Student: The target is the TnpV protein from Eubacteriales: MEKYDENENLKKEYYDESNGLWYKLKGDYYYPMIAVPKQEKISLGKYGRARLNYIKQHKKYLYTELMMTGTLNQHLAEIDKTANQIVNEIVCEMARKENVPIHYDGKMNQLEWVGLMNNYKNCAKEIIYSESIYY

The starting minibinder is: NSNPNLPPKMQEILNMGLEMLEEIKTGKEKEPEKDPDSPRNLLKLAVRIKLKRGGEKAVEKYIFMFYELYNQ

Here is the predicted structure of the unmutated complex.
Amino acid sequence: MEKYDENENLKKEYYDESNGLWYKLKGDYYYPMIAVPKQEKISLGKYGRARLNYIKQHKKYLYTELMMTGTLNQHLAEIDKTANQIVNEIVCEMARKENVPIHYDGKMNQLEWVGLMNNYKNCAKEIIYSESIYY
Amino acid sequence: NSNPNLPPKMQEILNMGLEMLEEIKTGKEKEPEKDPDSPRNLLKLAVRIKLKRGGEKAVEKYIFMFYELYNQ
Repeated sequence: MEKYDENENLKKEYYDESNGLWYKLKGDYYYPMIAVPKQEKISLGKYGRARLNYIKQHKKYLYTELMMTGTLNQHLAEIDKTANQIVNEIVCEMARKENVPIHYDGKMNQLEWVGLMNNYKNCAKEIIYSESIYY
Repeated sequence: NSNPNLPPKMQEILNMGLEMLEEIKTGKEKEPEKDPDSPRNLLKLAVRIKLKRGGEKAVEKYIFMFYELYNQ
């Protein structure tokens, strides 16, 4: 491990073999060059983003575990997928119970159909936030 | 030659994490703080995860990752 160059000046960067890290000199201090995983590398939907914000603020132990094990993006993607699936299932069941088609088929007023489907979706969202996001 | 001169707060966190590493290795762990989200509990979690997955050599990297996450 060589902290000084051939002219006995402090190196701008050096490698510590004992811990496998490069260090960069900034002013009077060396800073380790750490590649922190991007927790916001995002193809996340709204449920994954809501989950991320929640655990960062209120479940820091879980957040730290997911970050340190490299499983954060997997967890958030699973939340997005699961939440969307459950919302769709609730919407479909509500529509079936009221004999409303899940795809517009022209038998009812189109604006009325859109209104019903939006109402079902809003109800499903309230359930999913309480059961799958804020947990 | 001397070891790298780390920023003082970063050196403090590193020293705490290395002390926790020794406590885990020797079975002399202190009781966890009541709040699971306390900074001490979070630092110990980071040390324990890396010790389990990568051994002692890599633990300093994870202590520095903890610093970057929570000490800005």

Tutor: All structures and changes in binding here are computed predictions, unconfirmed by measurement.

Student: What does Glu68Tyr do? In binder helix 3, Glu68 only grazes target Val36.

Tutor: This candidate is expected to be a stronger binder and becomes the parent sequence. The tyrosine packs against target Pro32 and Ile34 and hydrogen-bonds to the Pro32 backbone. A ring probably suits this nonpolar patch better than a carboxylate.

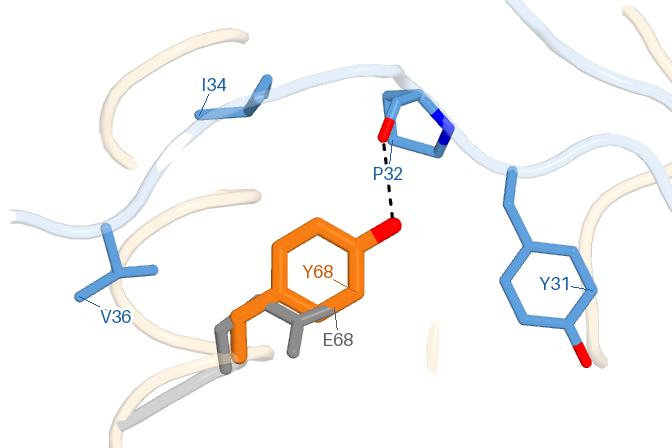
Glu68Tyr, with the old side chain gray, the new one orange, and target Tyr31, Pro32, Ile34 and Val36 blue. Each close-up shows one of several predicted models, with close polar atoms joined by dashes; only those that persist from model to model count as bonds in the text.

Student: And Pro4Lys? This loop proline rests against target Tyr14, Tyr23 and Tyr30.

Tutor: Predicted binding is about the same, so Pro4 stays. Lysine forms a salt bridge with target Asp16 but loses Tyr30, perhaps an even trade.

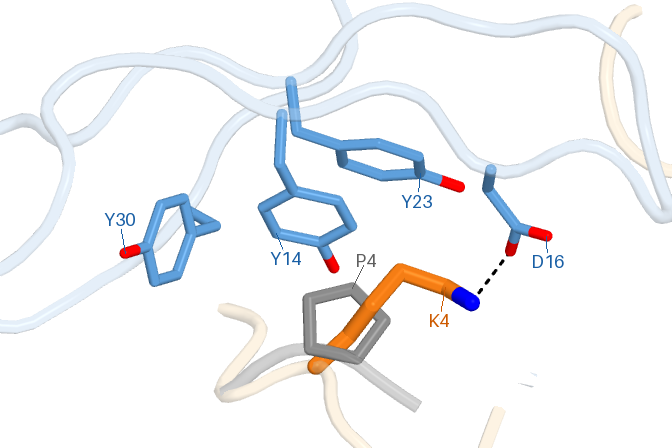
Pro4Lys beside target Tyr14, Asp16, Tyr23 and Tyr30.

Student: What about Leu42Ile + Leu45Glu + Lys61Ser? In helix 2, Leu42 touches target Lys60 and Tyr61, and Leu45 touches target Tyr61, Thr64 and Glu65. In helix 3, Lys61 meets target Leu21 and Ile34.

Tutor: It is expected to be a weaker binder. Glu45 has no stable contact, Ile42 trades target Lys60 for Glu65, and Ser61 keeps only target Leu21. Lost nonpolar packing may be responsible, though no mutation is isolated.

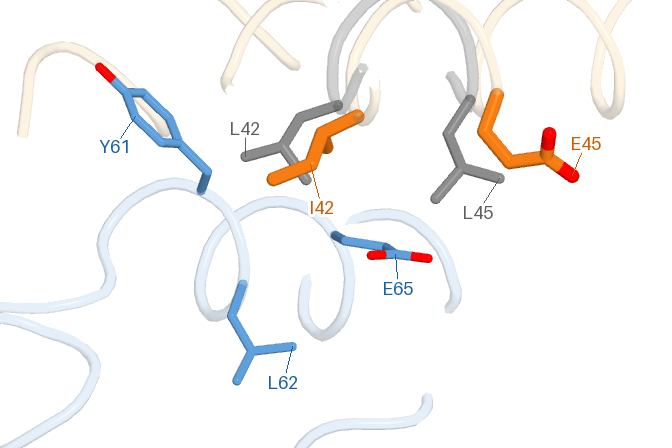
Leu42Ile + Leu45Glu near target Tyr61, Leu62 and Glu65, with the old binder overlaid on the new pose.

Student: Ala46, in helix 2, sits against target Met68. How does Ala46Arg fare?

Tutor: A much weaker binder is expected, and no reliable bound arrangement emerges. There is probably no room for a long, charged side chain here.

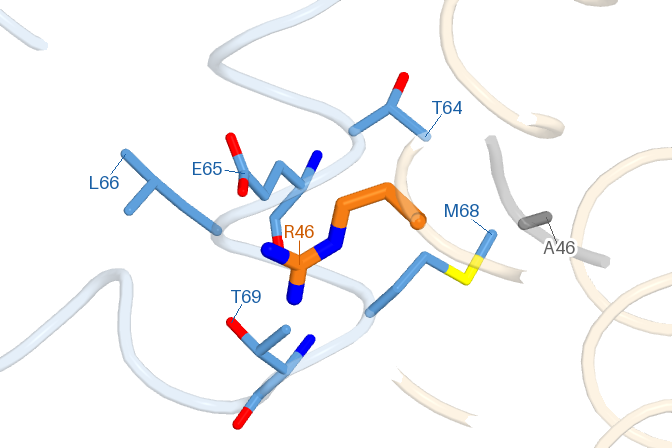
Ala46Arg overlaid on the earlier pose, near target Thr64, Glu65, Met68 and Thr69.

Student: Take Ile49Val + Glu60Leu + Phe66Leu. Ile49 in helix 2 contacts target Glu65 and Thr69. In helix 3, Glu60 hydrogen-bonds to target Asn19, and Phe66 brushes target Met68.

Tutor: This is expected to be a weaker binder. Val49 loses steady contact, Leu60 touches target Asn19 and Leu21 without a hydrogen bond, and Leu66 grazes target Thr64. Both the lost packing and the lost bond could contribute.

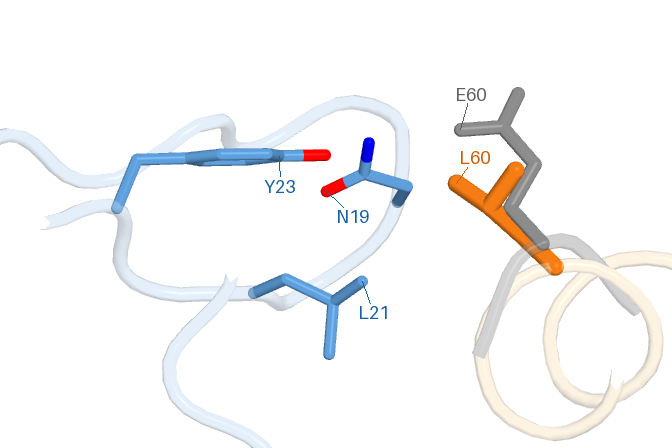
Glu60Leu beside target Asn19, Leu21 and Tyr23.

Student: What of Leu69Tyr? This helix 3 leucine lightly touches target Tyr63, Met67 and Met68.

Tutor: The candidate is expected to be a far weaker binder. Tyrosine reaches target Val36, Pro37 and Met67, but binder Tyr62 and Met65 both lose target Met68. The larger residue may disturb its neighbours' packing.

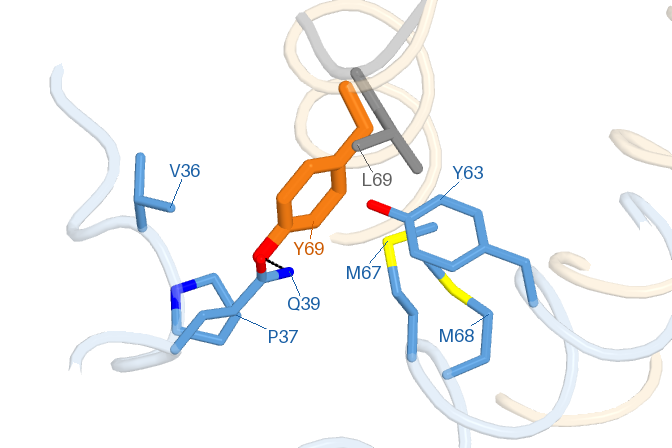
Leu69Tyr among target Val36, Pro37, Tyr63, Met67 and Met68.

Student: Glu60Asp shortens the side chain that hydrogen-bonds to target Asn19. What happens?

Tutor: A stronger binder is expected, and Asp60 joins the parent sequence. The bond persists while a few contacts elsewhere disappear, so contacts don't explain the gain. A shorter side chain might give up less freedom in forming the same bond.

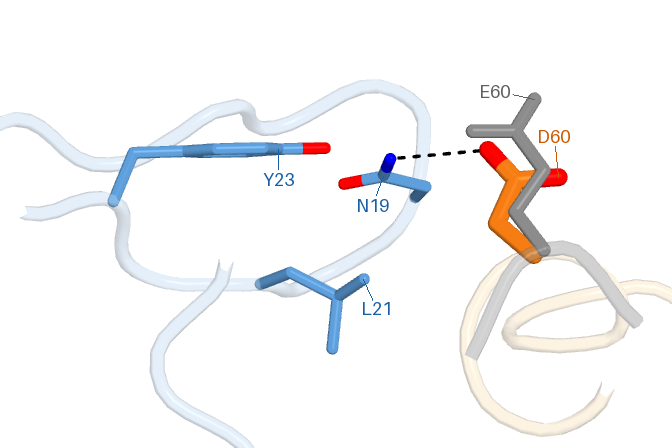
Glu60Asp beside target Asn19, Leu21 and Tyr23.

Student: And Pro4Ile + Pro8Leu + Arg53Leu? Pro4 now skims target Lys3 and Tyr30, Pro8 in helix 1 rests on target Tyr29, and Arg53 in helix 2 grazes target Met68 and Thr69.

Tutor: It is expected to be a comparable binder, and the parent sequence stands. Ile4 packs against target Tyr14, Tyr23 and Tyr30, while neither new leucine holds a contact. Gains and losses may cancel.

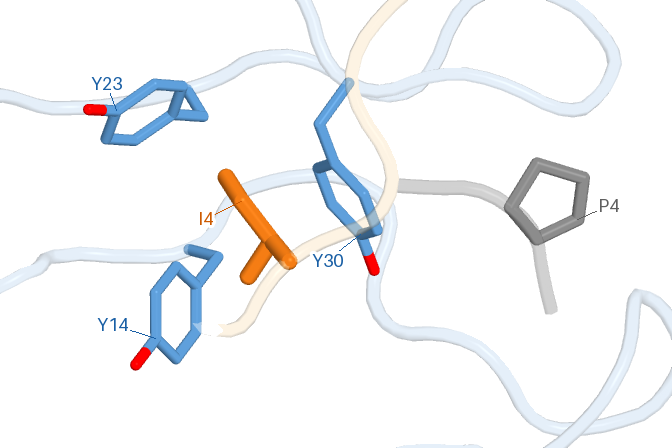
Pro4Ile near target Tyr14, Tyr23 and Tyr30, with the old binder overlaid on the new pose.

Student: What about Leu69Arg? Leu69 currently brushes target Val36, Met67 and Met68.

Tutor: That is expected to be a much weaker binder, despite new hydrogen bonds to the backbone of target Pro37 and Met67. Together with the tyrosine result, this suggests the site tolerates larger, more polar residues poorly.

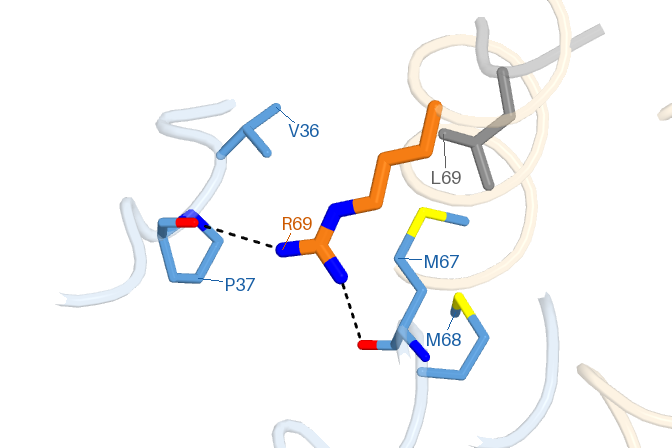
Leu69Arg among target Val36, Pro37, Met67 and Met68.

Student: Does Ser2Gly matter? This loop serine has no lasting target contact.

Tutor: Predicted binding is essentially unchanged, so Ser2 stays. Glycine makes no lasting contact either, consistent with a position outside the interface.

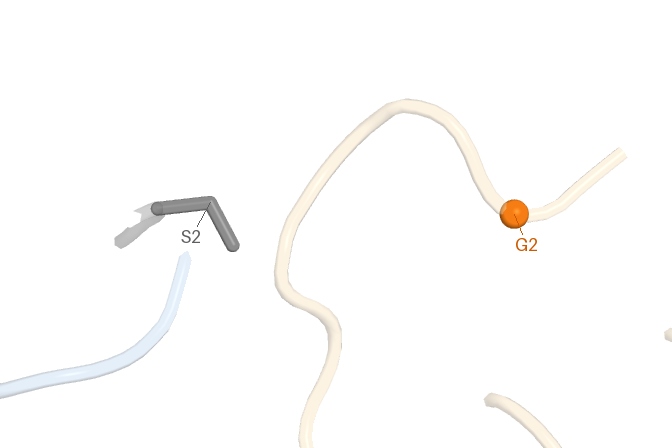
Ser2Gly, with the old binder overlaid on the new pose and no target residue close enough to draw.

Student: And Asn41Asp, in helix 2, where the asparagine just brushes target Tyr61?

Tutor: A far weaker binder is expected. Asp41 has no steady target contact, but so small a loss hardly explains the result. The new charge might unsettle the binder's nearby Asp37 loop.

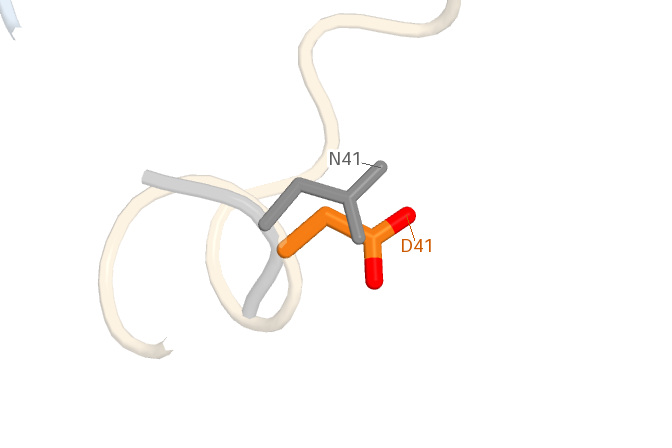
Asn41Asp, with no target residue close enough to draw.

Student: Consider Asn3Ile + Pro7Ser + Asp37Asn, all in loops. Asn3 grazes target Lys3, and Pro7 lies against target Tyr29 and Tyr31. Asp37 touches target Lys59 and Lys60 and hydrogen-bonds to the target backbone at Lys60 and Tyr61.

Tutor: This combination is expected to be a weaker binder. Ile3 holds no contact, Ser7 loses target Tyr31, and Asn37 loses target Lys59 and the bond to Lys60. A neutral amide may suit this lysine-bearing site less well, but the effects cannot be separated.

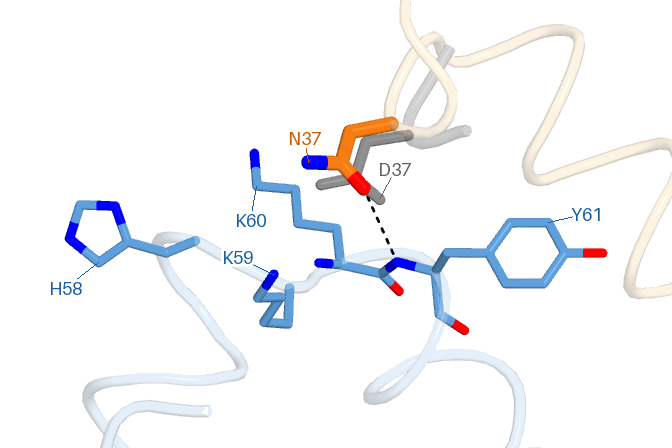
Asp37Asn beside target His58, Lys59, Lys60 and Tyr61.

Student: How about Ala58Ile + Asp60Glu + Tyr70Ser? Loop residue Ala58 skims target Asn19, to which binder Asp60 hydrogen-bonds. Tyr70 in helix 3 hydrogen-bonds to target Thr64.

Tutor: It is expected to be a much weaker binder. Glu60 keeps its bond, but Ile58 and Ser70 make no stable contact. Reversing the earlier gain and losing the tyrosine's bond may both count.

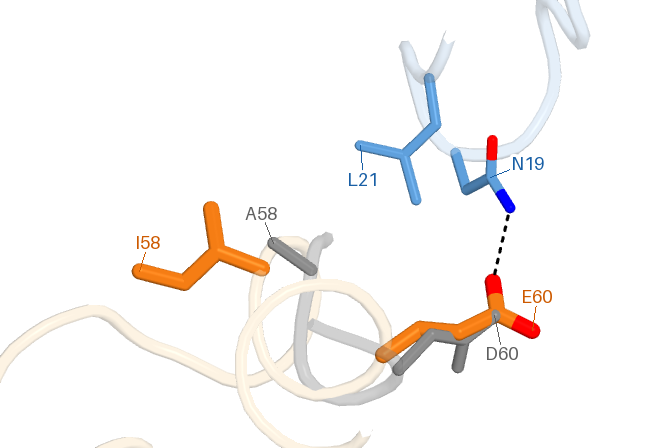
Asp60Glu + Ala58Ile beside target Asn19 and Leu21.

Student: What about Asn1Gln + Lys61Tyr + Met65Phe? Terminal Asn1 has no steady target contact. In helix 3, Lys61 now grazes target Leu21 and Ile34, and Met65 packs against target Ile34 and Met68.

Tutor: This candidate is expected to be a stronger binder, and all three mutations enter the parent sequence. Gln1 stays free, binder Tyr61 rests on target Ile34, and Phe65 spans target Val36, Pro37, Met67 and Met68. The rings plausibly cover this nonpolar surface better, though neither can be credited alone.

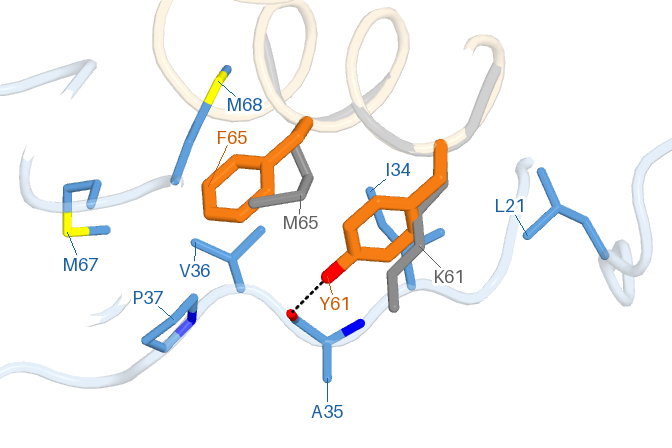
Met65Phe + Lys61Tyr among target Leu21, Ile34, Val36, Pro37, Met67 and Met68.

Student: And Asp60Ile, at the residue that hydrogen-bonds to target Asn19?

Tutor: A weaker binder is expected. Isoleucine still touches Asn19, but its side chain cannot hydrogen-bond, which suggests this target amide prefers a polar partner.

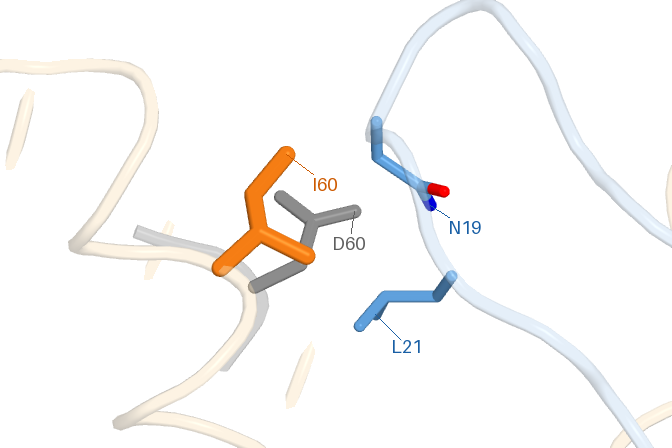
Asp60Ile beside target Asn19 and Leu21.

Student: Binder Tyr68 contacts target Pro32, Ile34 and Val36 and bonds to the Pro32 backbone. What does Tyr68Phe do?

Tutor: It is expected to be a similar binder, so Tyr68 stays. Phenylalanine keeps target Pro32 and Ile34 without the hydrogen bond, implying that the ring supplies most of the advantage over glutamate.

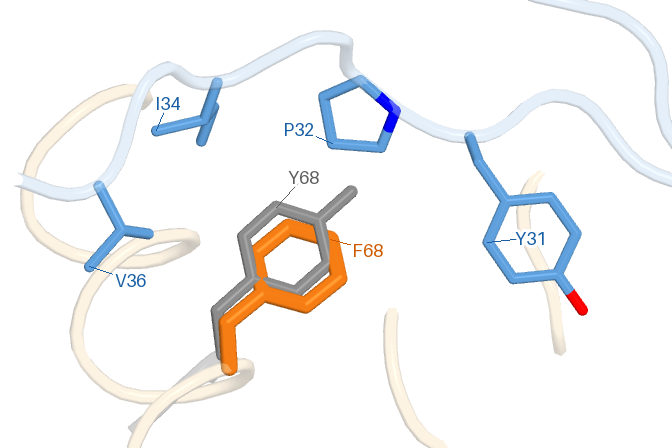
Tyr68Phe beside target Tyr31, Pro32, Ile34 and Val36.

Student: What about Leu42Ser, where the leucine lies against target Lys60 and Tyr61?

Tutor: This is expected to be a far weaker binder, and it cannot be placed reliably on the target. Small, polar serine probably cannot replace leucine's packing against the lysine's hydrocarbon chain and the tyrosine ring.

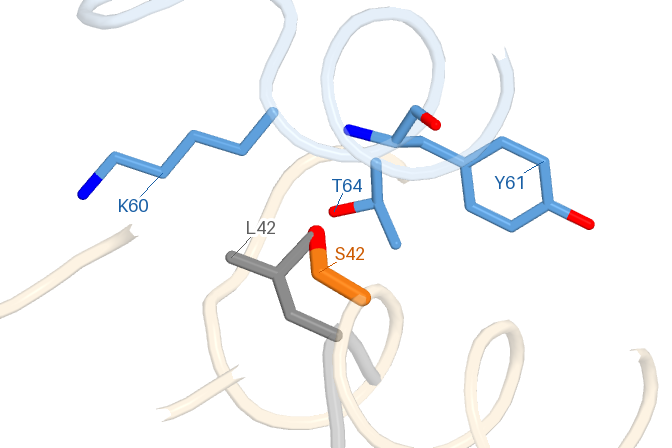
Leu42Ser near target Lys60, Tyr61 and Thr64.

Student: And Asp37Tyr? Asp37 still touches target Lys59 and Lys60 and bonds to the backbone there.

Tutor: A much weaker binder is expected. Tyr37 merely brushes target Tyr61, and the hydrogen bonds vanish. A compact carboxylate seems suited to accepting backbone bonds beside positive charges.

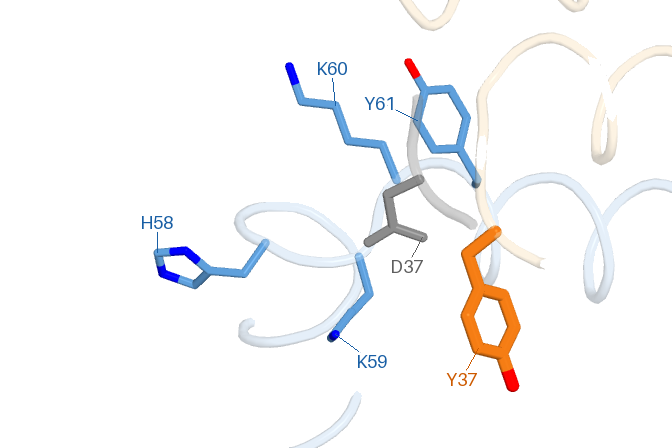
Asp37Tyr beside target His58, Lys59, Lys60 and Tyr61.

Student: How does Pro36Leu + Leu42Lys + Asp60Met fare? Loop residue Pro36 grazes target Tyr61, Leu42 meets target Lys60 and Tyr61, and Asp60 bonds to target Asn19.

Tutor: It is expected to be a far weaker binder, and it shifts on the target. Leu36 holds no contact, Lys42 keeps only target Tyr61, and Met60 loses the hydrogen bond. Binder Asp37 also loses its bond to target Lys60. Several anchors are probably disturbed at once.

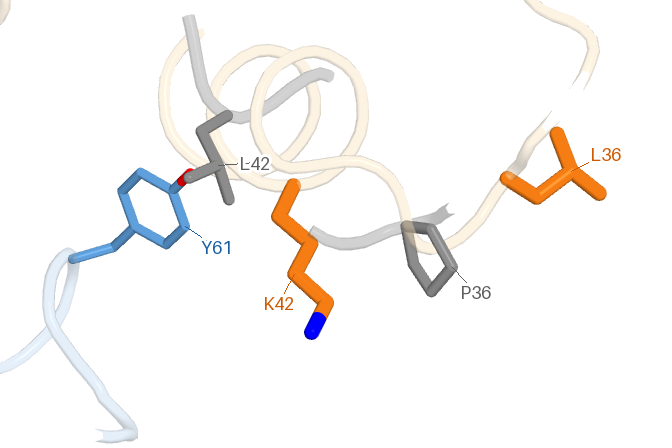
Leu42Lys + Pro36Leu near target Tyr61, with the old binder overlaid on the new pose.

Student: Which design is best overall?

Tutor: The one carrying Asn1Gln + Glu60Asp + Lys61Tyr + Met65Phe + Glu68Tyr. It is expected to be a much stronger binder than the starting design, and its interface is predicted with confidence. Its sequence is: QSNPNLPPKMQEILNMGLEMLEEIKTGKEKEPEKDPDSPRNLLKLAVRIKLKRGGEKAVDYYIFFFYYLYNQ

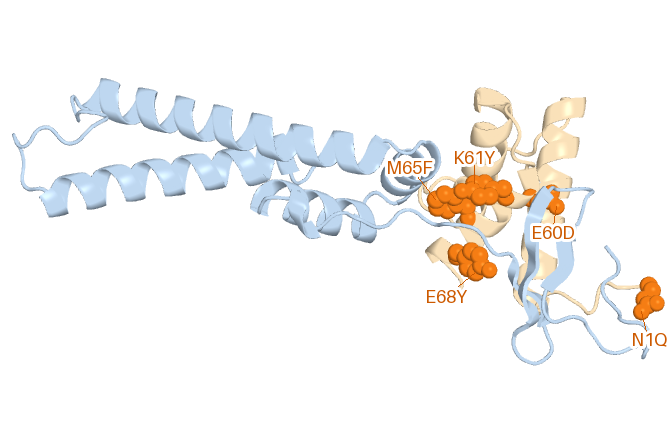
The final complex, with the target pale blue, the binder pale orange and side chains that differ from the start as orange spheres.

Student: So what does this target want from a binder?

Tutor: The predictions favor aromatic residues along binder helix 3, facing target Pro32, Ile34, Val36, Pro37, Met67 and Met68. Either tyrosine or phenylalanine serves at binder position 68, while binder Tyr61 and Phe65 are supported only as part of a combination. At position 60, they favor a short hydrogen-bonding aspartate for target Asn19.

Around target Lys59 to Tyr61, they favor Asp37 for backbone hydrogen bonds and Leu42 for nonpolar packing, with small Ala46 nearby against target Met68. Binder Pro7, Leu45, Ile49 and Tyr70 also look worth keeping, although each is changed only alongside other mutations.

The predictions argue against a bulky, charged residue at binder position 46, a negative charge at 41, polar residues at 42, a ring at 37, nonpolar residues at 60, and tyrosine or arginine in place of Leu69, even though both add contacts there.